The target is a bacterial phosphoribosyl-AMP cyclohydrolase.

Target sequence: MISEQEVLEAQKEWAYHIINIGKLYLKKGNYKAEAKNFVSNLYAYEISNVLFKPTLGSKKQFRYDFEDALSYFIGGSVKEDKGFAIKPWKQIRFGQRKFIILEQIALVMGNYYFLETGQKKEIKVEYTFGYIKNNSGKLLINLHHSSLPYKNDFIN

Starting antibody Fv, numbered sequentially along each chain: VH: QVQLQQSGAELARPGASVKLSCKASGYTSIYDDFNWVKQRTGQGLEWIGEISPYFGNAYYNEKFKGKATLTADKSSSTAYMQLSSLTSEDSAVYFCTRGTVILDENDKPGDYWGQGTLVTVSA VL: QAVVTQESALTTSPGETVTLTCRSSTGADISKYFANWVQEKPDHLFTGLIGGTSNRLPGVPARFSGSLIGDKAALTITGAQTEDEAIYFCALEKLTSWVFGGGTKLTVL

Predicted structure:
Amino acid sequence: MISEQEVLEAQKEWAYHIINIGKLYLKKGNYKAEAKNFVSNLYAYEISNVLFKPTLGSKKQFRYDFEDALSYFIGGSVKEDKGFAIKPWKQIRFGQRKFIILEQIALVMGNYYFLETGQKKEIKVEYTFGYIKNNSGKLLINLHHSSLPYKNDFIN
Amino acid sequence: QVQLQQSGAELARPGASVKLSCKASGYTSIYDDFNWVKQRTGQGLEWIGEISPYFGNAYYNEKFKGKATLTADKSSSTAYMQLSSLTSEDSAVYFCTRGTVILDENDKPGDYWGQGTLVTVSA
Amino acid sequence: QAVVTQESALTTSPGETVTLTCRSSTGADISKYFANWVQEKPDHLFTGLIGGTSNRLPGVPARFSGSLIGDKAALTITGAQTEDEAIYFCALEKLTSWVFGGGTKLTVL
């Protein structure tokens, strides 16, 4: 069975990897190997379809395979990608969130807030994460939708 | 809330090694890193490096590469620093610190300091 | 070797407001760092005061606050007390490294 606590820990793990990829990038370490490990170990691409729409994906909105997801986080195969994880980020804060826990699937929706190194203001982002367990009982992401809150910027 | 307890004072001879420890207690997370800082008497503070208990990797100030080796045991929330090939320049008080970078709505950023460990290197 | 510059000494009186500052002497934009403030009292008693430029740490008196002022990070003590006599270090934090200033000795007379 999946618990809310397991989902909370999976979200912290995701955020910690994002921050660490950025640290490696700044130190000129092997951030690409870390990013490959991050996607392969936290996203369910090897065992399931993964529904991934990242915030900054505009032309290739959906990242249905491993290489397109990796490109989003560090740049590469998808030309528009600047590497979300190599911005880099100093701090990630999770706000209030709501869960739907089913026997084999967990969904969570809420806000996360990203603080770029050297900036004082957080960037507020919306997410939905979905999780399934692999054979060893680890939660893997099979749904990740992320977007900025709607801006009433006068659509003209 | 979070407390960092460091190991006791060390007296060592030139050329020896010492291993310092720093144990976190209270509400702790394996997703937070330990940092080590050196203070020589009458001098300012120098950052030595950072260790991730989760990843097991360390980042060093170039000045301390080869001098300091950082390790951690995430199951006991303990970080270690080994100082090798000791000289009189290594006589100092060494501090561990811990800050948080991943927060829930009820968490506050932390910058917790241990009490320090005096290392004295004498002939 | 980045240099972080602080006032070497400041004098204030009980009840006064005093501001300590911290900047990078290499011209780096201070807004691209987090400034942390640490108090040192006699016998190497270090207490963290401010993390993340403006976040007062648990247990720190409300008279301590952190901010950015122009190209400097600032620690402000509103209503200084005699026990605030100490050395105050600024540490500028990049993602994976820290550079400390030389410390400001605050005297409260």

Every structure and binding outcome here is predicted rather than measured.

## Trial 1

Problem: VH Y31 rests against target K12, E13 and Y16. VH V101 contacts target I19 and I92, and VL L95 lies against target K23, L26, P88 and K90. What do VH Y31R, VH V101Q and VL L95Q do together?

Solution: Predicted affinity decreases sharply, so the starting design remains the template. VH R31 gains a salt bridge to target E9 and VH Q101 a hydrogen bond to target K23, but VL Q95 only grazes target T117. The new polar bonds may not repay the lost leucine packing.

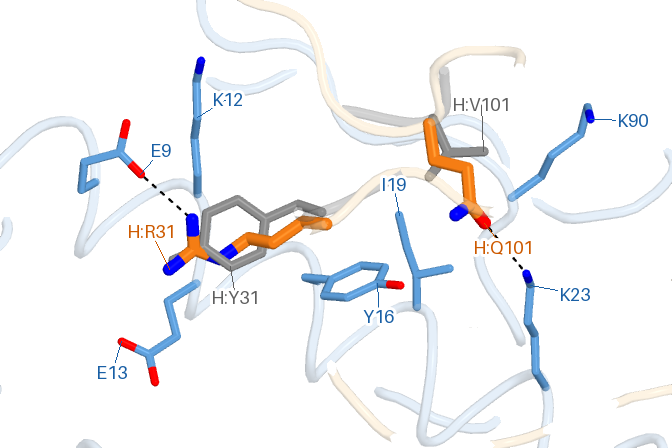
VH Y31R and V101Q near target E9, Y16 and K23, with old side chains gray, new ones orange and target residues blue. Only one of the repeated predictions is pictured each time, with dashes for its possible hydrogen bonds; the description keeps to bonds found in a majority of the models.

## Trial 2

Problem: VL K94 has no stable target contact, and VL S97 only brushes target K27. Do VL K94Q and S97T matter?

Solution: The pair is predicted to be beneficial and enters the template. Neither position changes its contacts, although VH Y27 gains a hydrogen bond to target K12. Removing a positive charge may suit this lysine-rich surface.

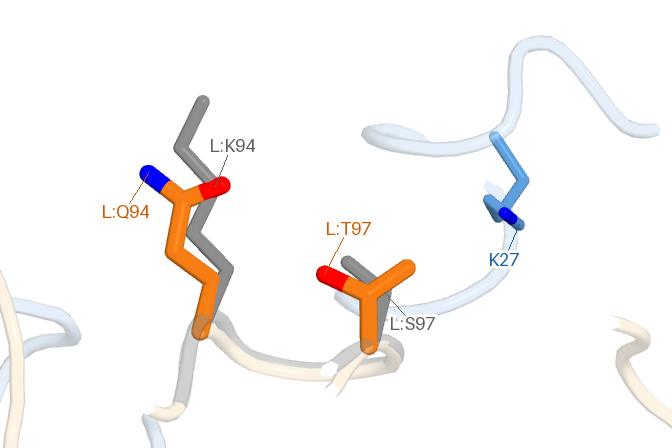
VL K94Q and S97T with target K27.

## Trial 3

Problem: VH I102 nestles among target K12, A15, Y16 and F94, while VH D107 skims target K12. How do VH I102R and D107V fare?

Solution: The design ranks far lower and is dropped. The pose shifts, VH R102 moves to target Q91 and I92, and VH V107 makes no lasting contact. Arginine probably suits the largely hydrophobic patch poorly.

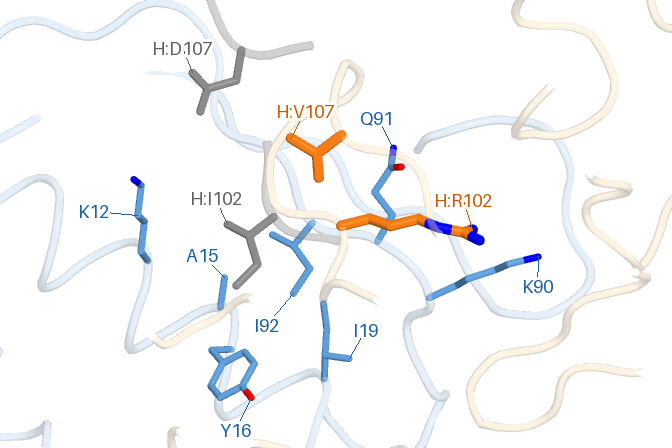
VH I102R and D107V near target K12, Y16, Q91 and I92.

## Trial 4

Problem: VH Y31 and I102 both contact target K12 and Y16. VH L103 lies against target Q91 and R93, its backbone bonded to target I92 and F94. What follows from VH Y31D, I102L and L103Y?

Solution: The trio is predicted to be strongly deleterious, and the template stands. No reliable pose emerges, so contacts cannot tell us which edit is responsible.

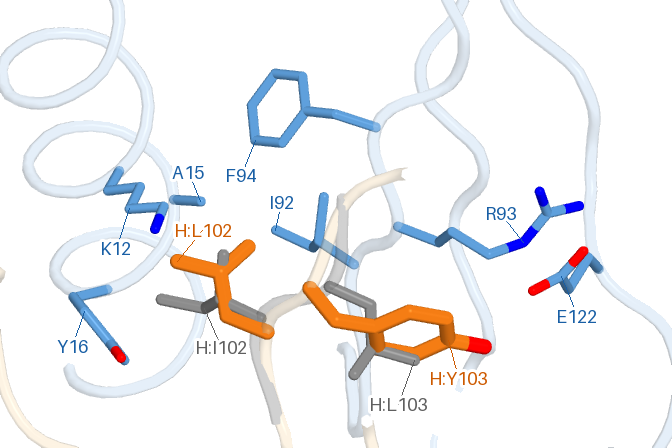
VH I102L and L103Y with target Y16, I92, R93 and F94.

## Trial 5

Problem: VH L103 meets the target strand from Q91 to F94 through both backbone and side chain. What happens with VH L103N alone?

Solution: It is predicted to bind more weakly and is set aside. Asparagine keeps the backbone bonds and the contact with target R93, but loses target Q91. Leucine's nonpolar surface apparently adds something beyond backbone pairing.

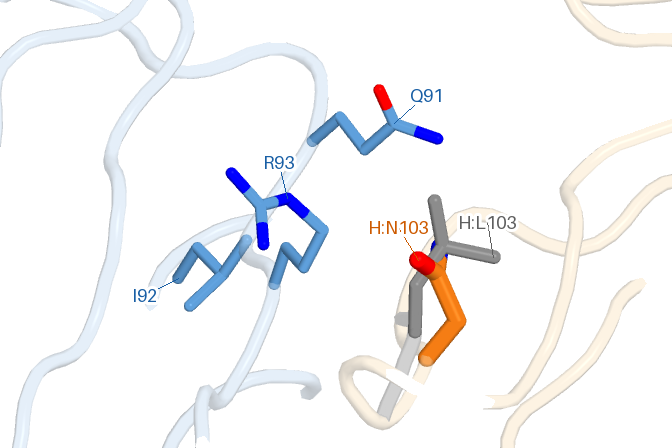
VH L103N beside target Q91, I92 and R93.

## Trial 6

Problem: VH F55 covers target Y16, H17, N20 and E34. VH V101 touches target I19, and VL L95 the patch around target L26. Where do VH F55W, VH V101Q and VL L95G rank?

Solution: They score far below the template and are discarded. VH W55 loses target N20, and neighbouring VH Y54 lets go of target H17. VH Q101 again bonds to target K23, while VL G95 has no side chain to pack. Tryptophan's bulk and the missing leucine are both plausible causes.

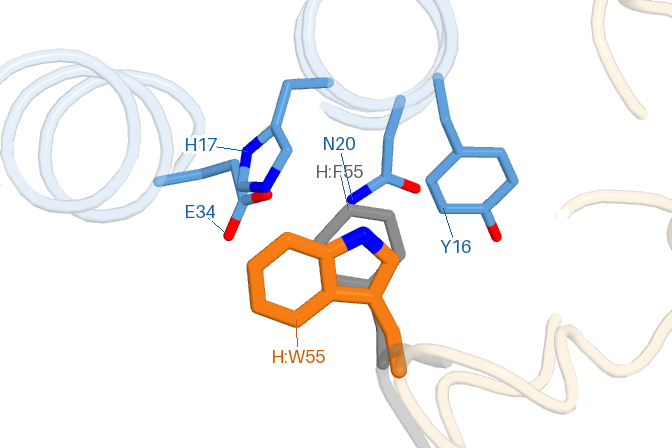
VH F55W with target Y16, H17, N20 and E34.

## Trial 7

Problem: VL K32 grazes target G118, VL F34 rests on target K90 and L115, and VL L95 spans target K23, L26, P88 and K90. What do VL K32R, F34I and L95Y bring?

Solution: Predicted affinity decreases, leaving the template unchanged. VL R32 adds nothing, VL I34 loses target L115, and VL Y95 retains only target L26. Thinner packing is the likely cost.

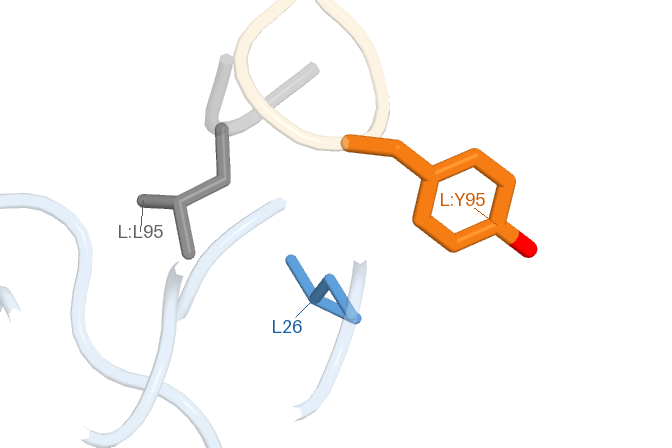
VL L95Y near target L26, with the old binder laid onto the new pose.

## Trial 8

Problem: VH G99 and D111 have no steady target contacts, whereas VL E93 forms a salt bridge with target K90. What comes of VH G99H, VH D111E and VL E93D?

Solution: This design ranks higher and becomes the template. None of the new residues steadily touches the target, and the salt bridge is gone. The contacts do not explain the gain, but that bridge appears dispensable.

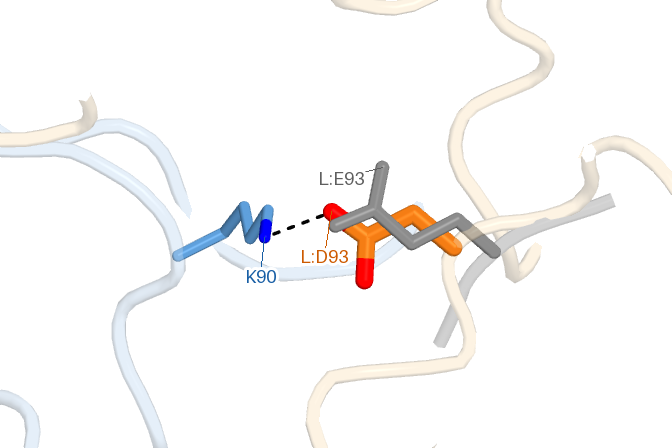
VL E93D and target K90.

## Trial 9

Problem: VH Y31 and F55 both lean on target Y16 and its neighbours, and VL T96 touches target L26 and K27. How do VH Y31F, VH F55Y and VL T96K compare?

Solution: Together they are predicted to be deleterious and are not kept. VH F31 packs as before, and VH Y55 adds hydrogen bonds to target H17, N20 and E34. VL K96, however, loses target L26 and sits against target K27, where repulsion may outweigh those bonds.

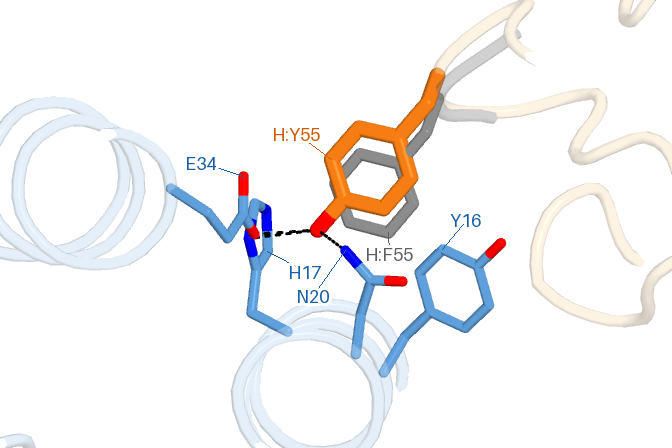
VH F55Y among target Y16, H17, N20 and E34.

## Trial 10

Problem: VH Y54 lies across target E13, Y16 and H17, hydrogen bonding to E13 and H17. What does VH Y54D do?

Solution: Predicted affinity decreases greatly, and tyrosine stays. Aspartate holds no stable contact, and VH D33 loses its hydrogen bond to target Y16. The short acid probably cannot replace the ring's reach and may be repelled by target E13.

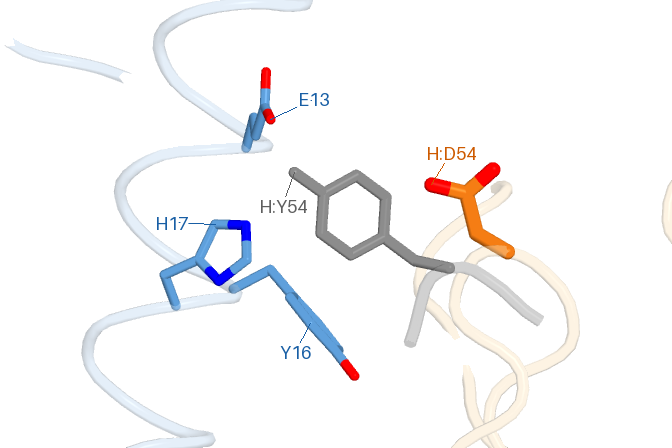
VH Y54D near target E13, Y16 and H17.

## Trial 11

Problem: VH E105 pairs its backbone with target F94, touches target G95 and hydrogen bonds to target Q96. What is the effect of VH E105V?

Solution: The variant is predicted to bind more tightly and is the new template. Valine keeps target F94 and G95 but releases Q96. The loop rearranges, with VH I102 leaving target K12 and A15 for Q91. Valine favors extended backbones, which may help it lie along this strand.

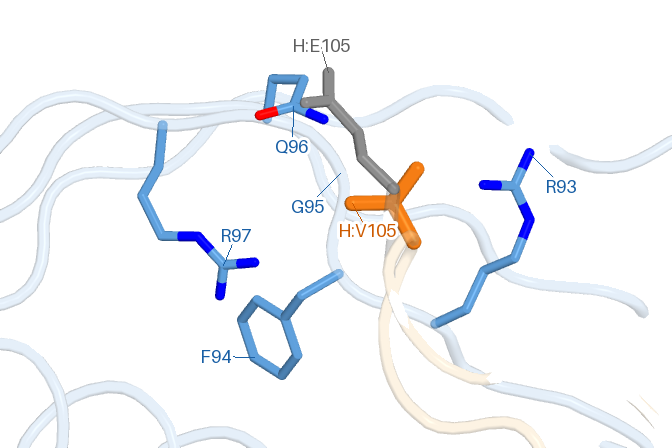
VH E105V alongside target F94, G95 and Q96.

## Trial 12

Problem: VL Y33 rests against target T117. What changes with VL Y33F?

Solution: The edit is predicted to be neutral and is not adopted. Phenylalanine only brushes target K90, while VL S31 picks up target K120. The hydroxyl seems to matter little.

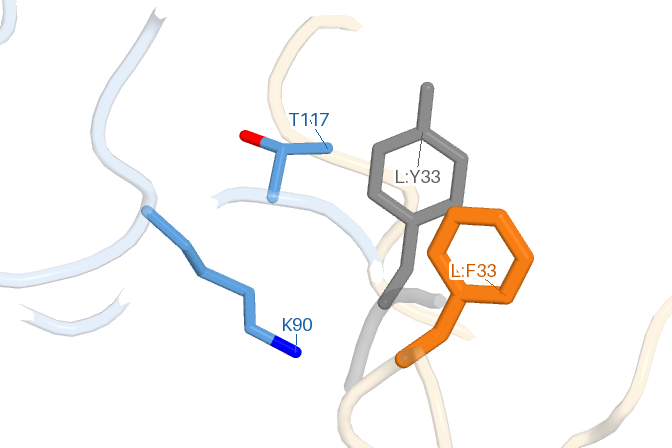
VL Y33F with target K90 and T117.

## Trial 13

Problem: VH Y59 contacts target K23 and K27, VH V105 target F94 and G95, and VL F34 target K90 and L115. How do VH Y59F, VH V105Y and VL F34L perform?

Solution: They score below the template, which is retained. Each keeps its contacts, VH Y105 adds a hydrogen bond to target Q96, and VL L34 adds target Q91. VH I102 returns toward target K12, so the earlier loop rearrangement may be partly undone.

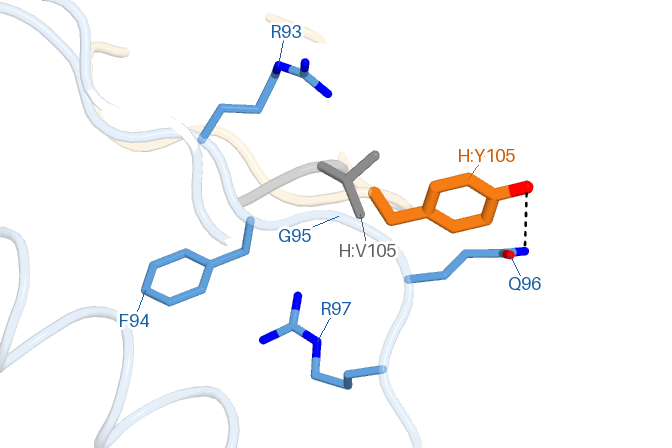
VH V105Y beside target F94, G95 and Q96.

## Trial 14

Problem: VH Y31 sits against target K12, E13 and Y16, with its backbone bonded to Y16. What does VH Y31E yield?

Solution: It ranks far lower and is rejected. Glutamate keeps target Y16, loses K12 and E13, and comes close to E9. Lost ring packing and like-charge repulsion probably both contribute.

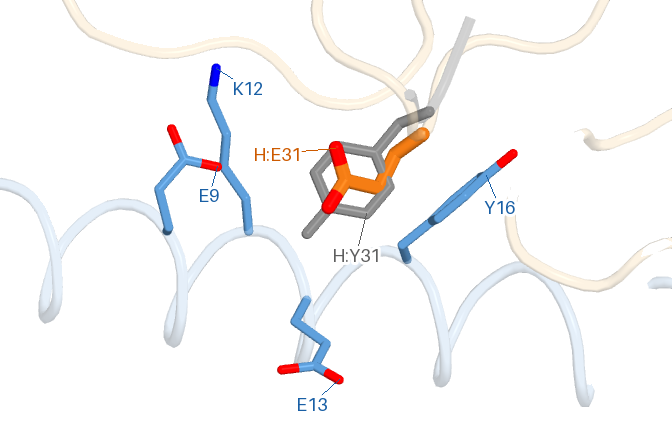
VH Y31E near target E9, K12, E13 and Y16.

## What the predictions favor

The best design comes from trial 11 and carries VH G99H, E105V and D111E with VL E93D, K94Q and S97T. It ranks far above the start, with a confidently predicted interface.

Final sequence: VH: QVQLQQSGAELARPGASVKLSCKASGYTSIYDDFNWVKQRTGQGLEWIGEISPYFGNAYYNEKFKGKATLTADKSSSTAYMQLSSLTSEDSAVYFCTRHTVILDVNDKPGEYWGQGTLVTVSA VL: QAVVTQESALTTSPGETVTLTCRSSTGADISKYFANWVQEKPDHLFTGLIGGTSNRLPGVPARFSGSLIGDKAALTITGAQTEDEAIYFCALDQLTTWVFGGGTKLTVL

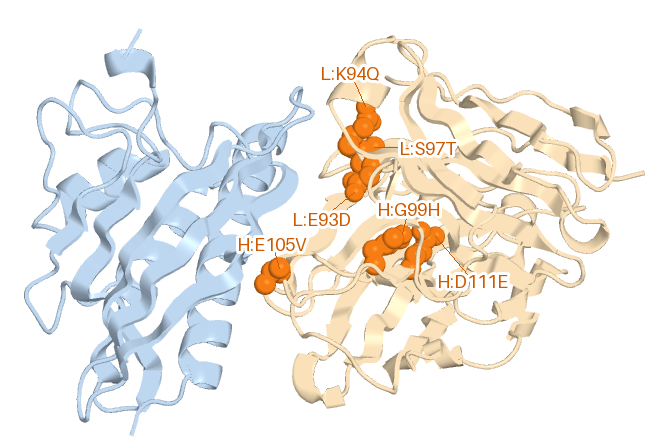
The final complex, with the target pale blue, the binder pale orange and side chains changed from the start as orange spheres.

The predictions favor aromatic rings against the target helix around Y16, supplied by VH Y31, Y54 and F55. Hydrophobic VH I102 and L103 lie between that helix and the target's Q91 to F94 strand, where the compact VH V105 is preferred to glutamate.

In the final model, acidic VH D33 and E50 pair with target K23, VH D104 with target R97, and VH D107 with target K12. VL F34 and L95 provide nonpolar packing around target K90, L115 and L26, although neither was edited alone.

The clearest things to avoid are acids at VH 31 or 54 and asparagine at VH 103. Combined edits also caution against arginine at VH 102, lysine at VL 96 and replacing VL L95. On this surface, extra hydrogen bonds alone are a poor guide to predicted affinity.